Side-chain swaps in a minibinder against a Kineococcus ester cyclase

The target was an ester cyclase from Kineococcus, possibly a single domain of the protein, with the sequence: MSTNQVSTPHQVSTLLQRFALDPWNTGDLDGLDETTGEGYVLRGEPGQGDGTLQDLKDTIATYRSAFPDLTMTVEETIAQDERLAYRWTMRGTHRGDFEGIAPTGRAVTFRGITIVHLCDGEVVEDRYESSSPSTQQQLTGS

The site was a largely helical surface with many acidic side chains. The starting design was a 91-residue minibinder: SYAGLSGEEQVAKLQEVLKKNGETDWQKRAVKKIAKALKKKSKSKDPEVRRSANRSIEYLMDQIIEDMKAAGASEEDLKILRALIEGMTAN

Structure prediction before any mutation:
């Protein structure tokens, strides 16, 4: 048994604060470095390859630039063995350029479930699913 | 008070407590990350950099304390760890 297992509600909350809420809500990307292990993989969308920790950092920075008020809320968590699942909502207002789309002032809402796999208390696999309309669809109505 | 120690002295005290209680591989990595955060904080006057370093230290030390509780560490050792958090994040 690893001595650093993320298994209690306190440990889960603290991990998610540093791994998810700090980076998304404040731009403090150092939380990703502290919470992830060697070999971290961001599992890709269909038709895309897997990403790196740097790809996750770049995505967060891109979204925070386009939606400076972007806020993630963790709605619920389930932890078992070396897996942690959390359901989240993100809301923001389009105030910066996003992939060539000039600021529209439109509100965006994303909802999803992320499942992470932990090794020795560190996140090494990150996979999410979301049924929300794409960012482009929300900004353009397409 | 550990607030009067240098970052290097604080890390040395942390390592002493961990080794006494059976230091794990994760804890060795955590100590390196804490040392890096303390060094980054000591070199910067930028409040954002200092707050981020403090968040890192608080996170890593909290995880260490939970590990030490689970491993049956003495209340004396846990008190030392809590005092180290306060010293490391005092500024």
């Amino acid at each position: 048994m690893s001595t650093n297992q993320v298994s209690t509600p306190h440990q889960v909350s603290t991990l998610l604060q540093r791994f998810a809420l700090d980076p998304w809500n404040t731009g403090d990307l150092d939380g990703l470095d502290e919470t992830t292990g060697e070999g971290y993989v961001l599992r890709g969308e269909p038709g895309q390859g897997d990403g790196t920790l740097q790809d996750l950092k770049d995505t967060i920075a891109t979204y925070r630039s386009a939606f400076p008020d972007l806020t993630m809320t963790v709605e619920e968590t389930i932890a078992q063995d070396e897996r942690l699942a959390y359901r989240w909502t993100m809301r923001g207002t389009h105030r910066g350029d996003f992939e060539g789309i000039a600021p529209t002032g439109r509100a965006v809402t994303f909802r999803g479930i992320t499942i992470v796999h932990l090794c020795d208390g560190e996140v090494v696999e990150d996979r999410y699913e979301s049924s929300s309309p794409s960012t482009q669809q929300q900004l353009t109505g397409s | 008070s550990y607030a009067g120690l240098s970052g290097e002295e604080q890390v040395a005290k942390l390592q002493e407590v961990l080794k006494k209680n059976g230091e794990t591989d994760w804890q060795k990595r955590a100590v390196k990350k804490i040392a890096k955060a303390l060094k980054k904080k000591s070199k910067s006057k930028d409040p954002e950099v200092r707050r981020s370093a403090n968040r890192s230290i608080e996170y890593l030390m909290d995880q260490i304390i939970e590990d030490m509780k689970a491993a049956g560490a003495s209340e004396e050792d846990l008190k030392i760890l809590r005092a180290l958090i306060e010293g490391m994040t005092a500024n």

Its second and third helices faced the target near Arg18, Asp28, Asp30, Glu34 and Glu122. Each candidate carried one swap and was compared with its parent, the best design up to that point. All structures and outcomes here were computed predictions, and none was measured.

The first candidate changed binder glutamate 66, which lay against target His10 and Gln11, to aspartate. Predicted binding went down relative to the parent. Asp66 held no lasting contact and binder Asp62 lost target His10, suggesting that the shorter side chain could not support this edge of the interface.

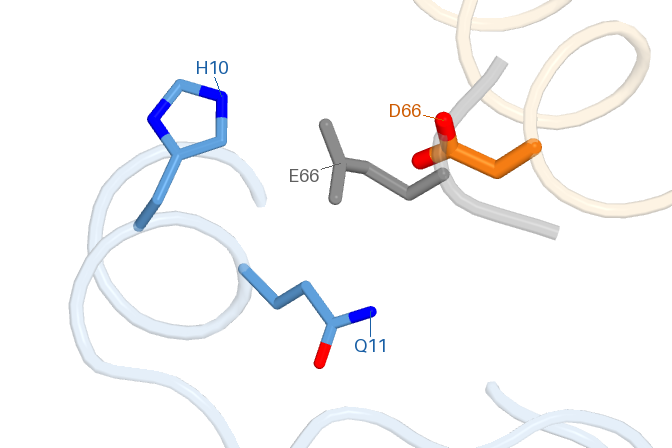
Glutamate 66 to aspartate near target His10 and Gln11, with the old side chain gray, the new one orange and target residues blue. These views use one predicted model apiece and draw its polar contacts as dashes; the discussion ignores those that don't recur across predictions.

Isoleucine 85, in the binder's fourth helix and without a stable target contact, was changed to alanine. The prediction showed essentially no difference, and the parent was retained. Alanine also stayed clear of the target, which probably explained the tolerance.

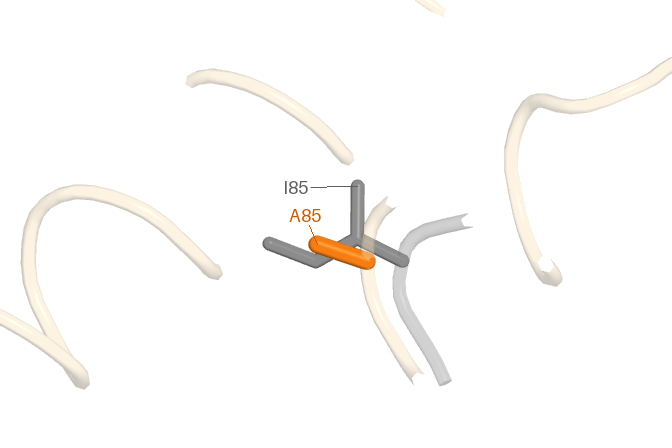
Isoleucine 85 to alanine, with no target residue near enough to draw.

Binder aspartate 67, which rested against target Asn4, was changed to asparagine. This variant was predicted to bind more strongly and became the parent. Asn67 formed a hydrogen bond to the backbone of target Thr3. The amide may have helped by supplying a hydrogen-bond donor or by removing a negative charge facing an acidic target.

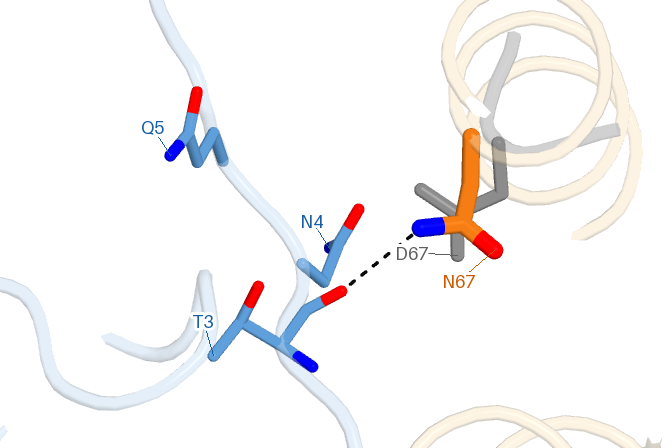
Aspartate 67 to asparagine beside target Thr3, Asn4 and Gln5.

Tryptophan 26, on the binder's second helix against target Asn4, Asp120 and Glu122, was changed to threonine. Modelled binding fell far below that of the parent. Thr26 hydrogen-bonded to target Asp120 but missed the ring's other partners, and binder Arg29 lost its salt bridge to that aspartate. A small polar group apparently could not replace the broad indole surface.

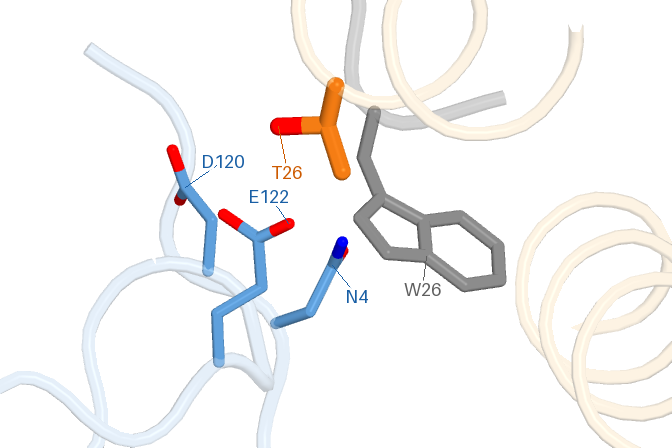
Tryptophan 26 to threonine with target Asn4, Asp120 and Glu122.

Tyrosine 59, on the binder's third helix and nestled among target Thr14, Leu15, Arg18 and Thr35, was changed to aspartate. The computed result was far worse. The binder could no longer be placed reliably, plausibly because the swap removed central aromatic packing and put a negative charge near target Glu34.

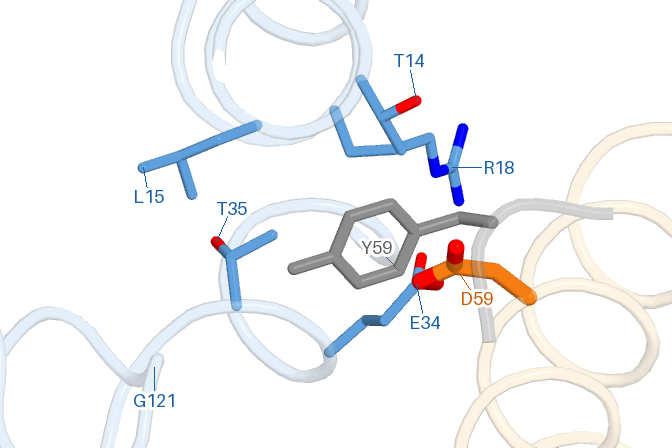
Tyrosine 59 to aspartate among target Thr14, Leu15, Arg18, Glu34 and Thr35.

The same binder tyrosine 59, with the same neighbours, was next changed to phenylalanine. The variant was expected to bind less strongly. Its ring kept those partners and also touched target Glu34, so the contacts did not explain the decline, although the comparison pointed to a role for the hydroxyl.

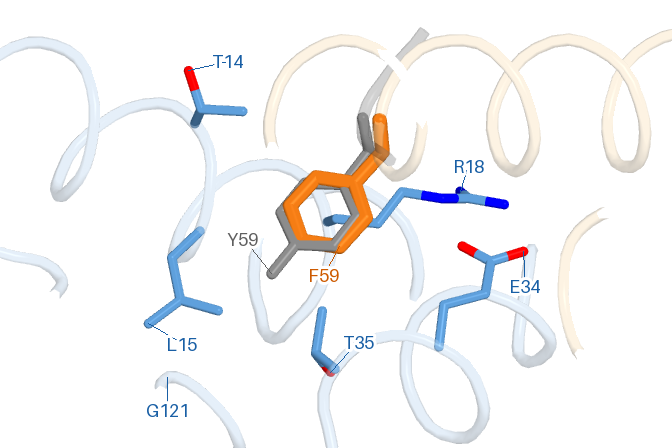
Tyrosine 59 to phenylalanine among target Thr14, Leu15, Arg18, Glu34 and Thr35.

Binder arginine 55 was changed to glutamine. The arginine had formed a salt bridge with target Asp28 while lying against the like-charged target Arg18. Predicted binding dropped sharply. Gln55 hydrogen-bonded to Arg18, but the bridge vanished, as did packing of binder Asp62 and Glu66 against target His10. Attraction to nearby acids had probably outweighed the repulsion between arginines.

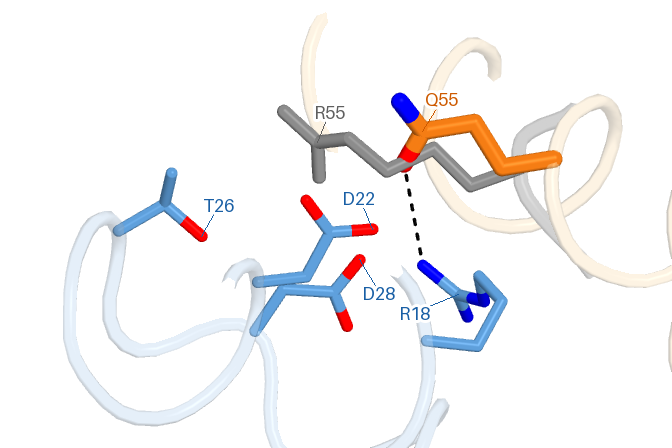
Arginine 55 to glutamine near target Arg18, Asp22, Thr26 and Asp28.

Binder arginine 29, salt-bridged to target Asp120 and Glu122, was changed to glutamine. The prediction came out better, and this candidate, which also carried Asn67, became the parent. Gln29 had no persistent partner, but the binder shifted. Its Trp26 left target Asn4 and hydrogen-bonded to target Glu122, and its Lys36 paired with target Asp30. Binder Lys33 gave up Glu122 and moved its hydrogen bond from the backbone of target Glu34 to that of target Asp33. The gain seemed to come from this new seating.

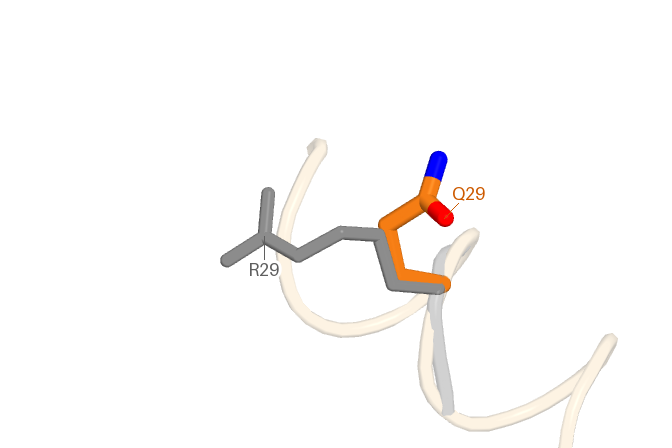
Arginine 29 to glutamine, with the old binder overlaid on the new pose and no target residue near enough to draw.

Binder asparagine 67, now only grazing target Asn4, was changed back to aspartate. This variant was predicted to bind far less strongly, and no dependable placement emerged. Since the direct contact had been so light, the restored negative charge was the likelier cause.

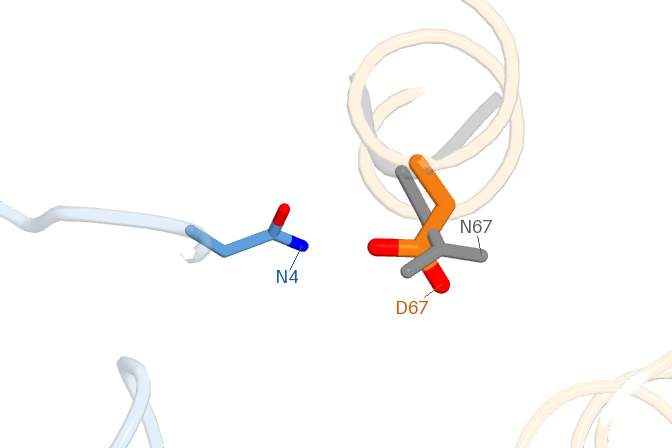
Asparagine 67 to aspartate near target Asn4, with the variant overlaid on the parent's pose.

Tyrosine 59 to phenylalanine was repeated in the new parent, where the binder's ring touched target Thr14, Leu15, Arg18, Glu34 and Thr35. Computed binding went down steeply. Phe59 lost Glu34, and the bonds recently gained by binder Trp26, Lys33 and Lys36 gave way to several older contacts. The hydroxyl may have suited these polar surroundings, though no hydrogen bond was identified for it.

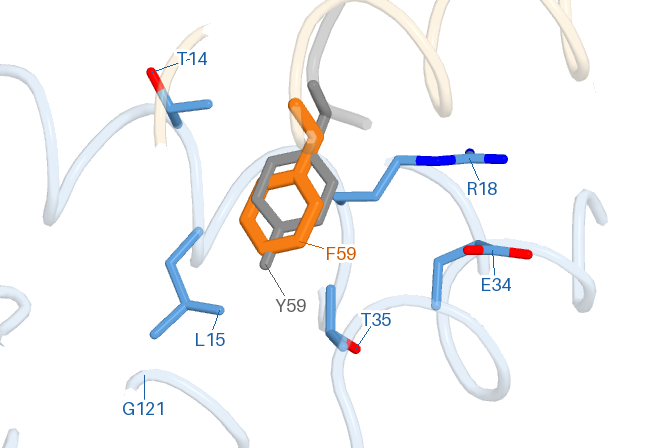
Tyrosine 59 to phenylalanine beside target Thr14, Leu15, Arg18, Glu34 and Thr35.

Binder glutamine 63, whose backbone hydrogen-bonded to target Asn4, was changed to aspartate. The modelled outcome was much worse. Asp63 still bonded to Asn4, but the binder moved, breaking the salt bridges from its Lys36 to target Asp30 and its Lys40 to target Asp28. As at position 67, an added acid appeared to suit this target poorly.

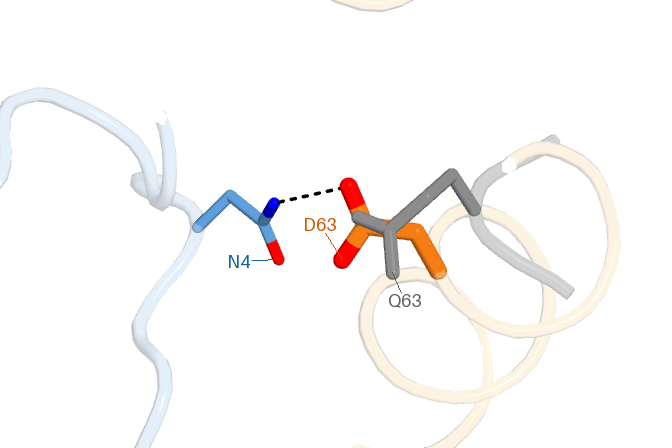
Glutamine 63 to aspartate beside target Asn4.

Binder glutamine 63, with that same backbone link to target Asn4, was then changed to serine. The variant was expected to bind more weakly. Ser63 kept no regular contact, binder Ser52 lost its backbone bond to target Arg18, and binder Arg55 stopped packing against target Asp22. Because serine is neutral, side-chain length probably mattered here as well as charge.

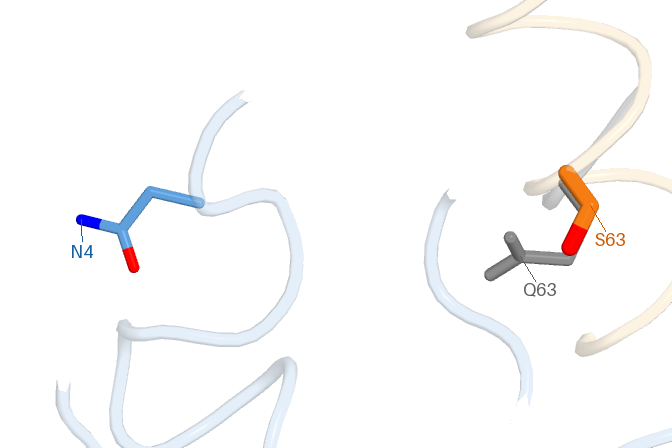
Glutamine 63 to serine beside target Asn4.

Binder lysine 40, which paired with target Asp28 and Asp30, was changed to serine. Predicted binding declined against the parent. Ser40 did not engage the target, and binder Trp26 lost its hydrogen bond to target Glu122. Serine presumably lacked both the reach and the charge for this acidic patch.

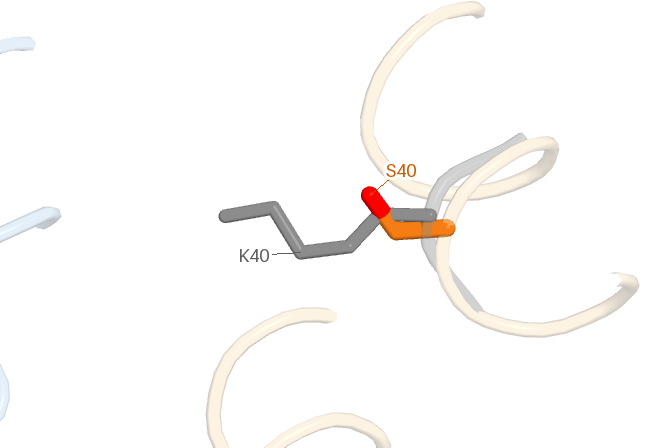
Lysine 40 to serine, with the old binder overlaid on the new pose and no target residue near enough to draw.

Binder asparagine 67, in light contact with target Asn4, was changed to tryptophan. The prediction was far worse. Trp67 leaned on Asn4 and hydrogen-bonded to the backbone of target Gln5, but the binder was displaced. Its Lys33 lost target Asp33 and Glu34, and its Lys36 lost the bridge to target Asp30. Accommodating the bulky ring apparently cost more than its contacts returned.

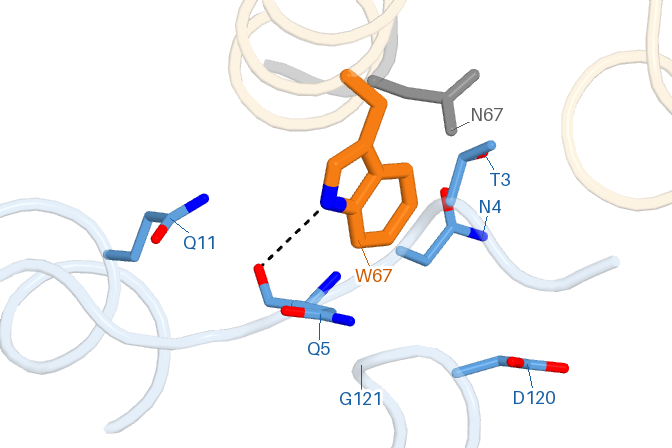
Asparagine 67 to tryptophan near target Thr3, Asn4 and Gln5, with the old binder overlaid on the new pose.

Binder tyrosine 59, still seated among target Thr14, Leu15, Arg18, Glu34 and Thr35, was changed to tryptophan. This variant was predicted to bind much less strongly, and its position on the target was uncertain. The larger ring may not have fitted the space that tyrosine filled.

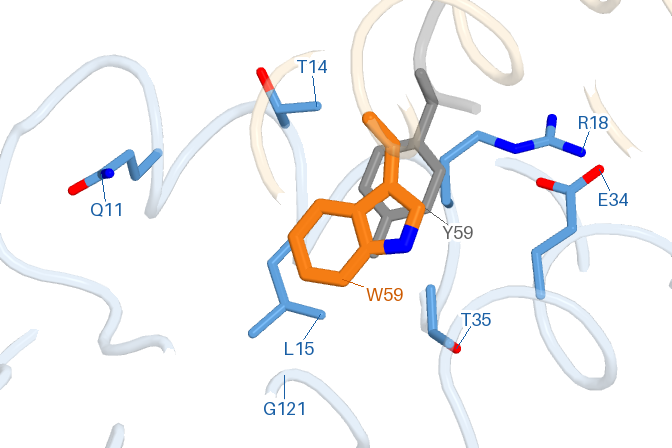
Tyrosine 59 to tryptophan among target Gln11, Thr14, Leu15, Arg18, Glu34 and Thr35.

Binder leucine 60, which lay against target Glu34, was changed to arginine. Modelled binding fell sharply. Arg60 hydrogen-bonded to the backbone of Glu34 without forming a salt bridge, while binder Lys33 lost its hold on target Asp33 and Glu34. The arginine may have crowded or repelled that lysine.

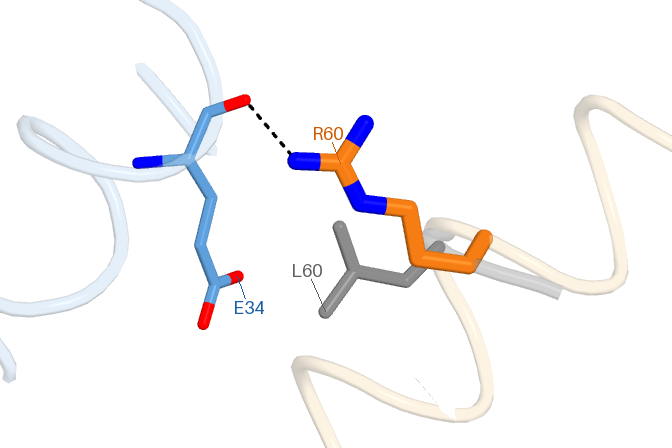
Leucine 60 to arginine beside target Glu34.

Binder glutamate 48, which only brushed target Thr26, was changed to isoleucine. The computed result was about the same, so the swap was not carried forward. Ile48 settled against Thr26, but this contact was probably too peripheral to matter.

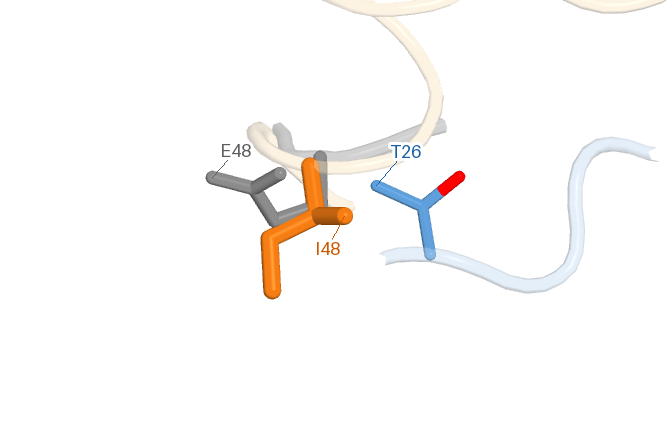
Glutamate 48 to isoleucine beside target Thr26.

Binder serine 52 was changed to proline. The serine had hydrogen-bonded to target Arg18 and Asp28, with its backbone also engaging Arg18. The variant was expected to bind far more weakly. Pro52 merely skimmed target Asp28 and Asp30, and binder Lys36 and Lys40 lost their bridges to Asp30 and Asp28, respectively. Loss of the hydroxyl and distortion of the helix could each have contributed.

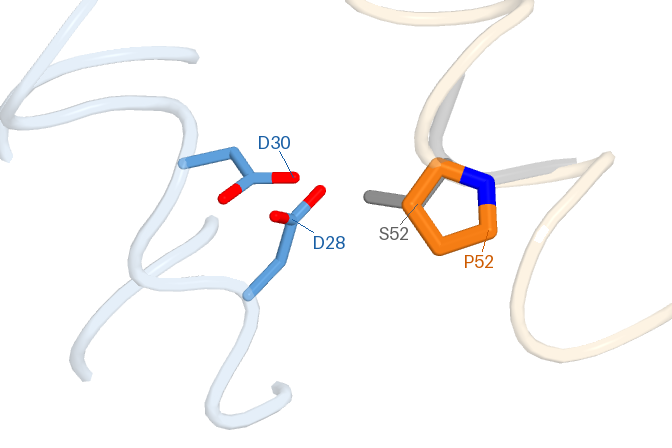
Serine 52 to proline near target Asp28 and Asp30, with the old binder overlaid on the new pose.

The best design overall combined aspartate 67 to asparagine with arginine 29 to glutamine. It was predicted to bind far better than the start, with a confidently modelled interface, and had the sequence: SYAGLSGEEQVAKLQEVLKKNGETDWQKQAVKKIAKALKKKSKSKDPEVRRSANRSIEYLMDQIIENMKAAGASEEDLKILRALIEGMTAN

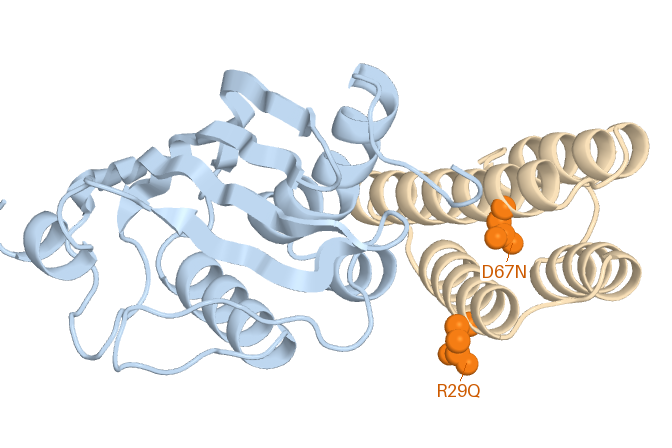
The final complex, with the target pale blue, the binder pale orange and the side chains that differ from the start as orange spheres.

Taken together, the predictions favored tyrosine at binder position 59, seated among target Thr14, Leu15, Arg18, Glu34 and Thr35, and the large ring of binder Trp26 beside target Glu122. They also favored long, positive side chains opposite particular acids, with binder Lys40 facing target Asp28 and Asp30 and binder Arg55 facing target Asp22. Binder Lys33 and Lys36 engaged the same acidic surface but were never swapped. Elsewhere on the binder, the preferred residues were a small hydrogen-bonding serine at 52, a nonpolar leucine at 60, and neutral amides at 29, 63 and 67. Positions 48 and 85 were indifferent to the swaps tried.

The predictions disfavored aspartate at binder positions 59, 63 and 67, a shorter acid at 66, other rings at 59, bulk at 67 and proline at 52. Positive charge appeared useful only where it suited the binder's overall seating, since arginine fared worse than glutamine at 29 and far worse than leucine at 60.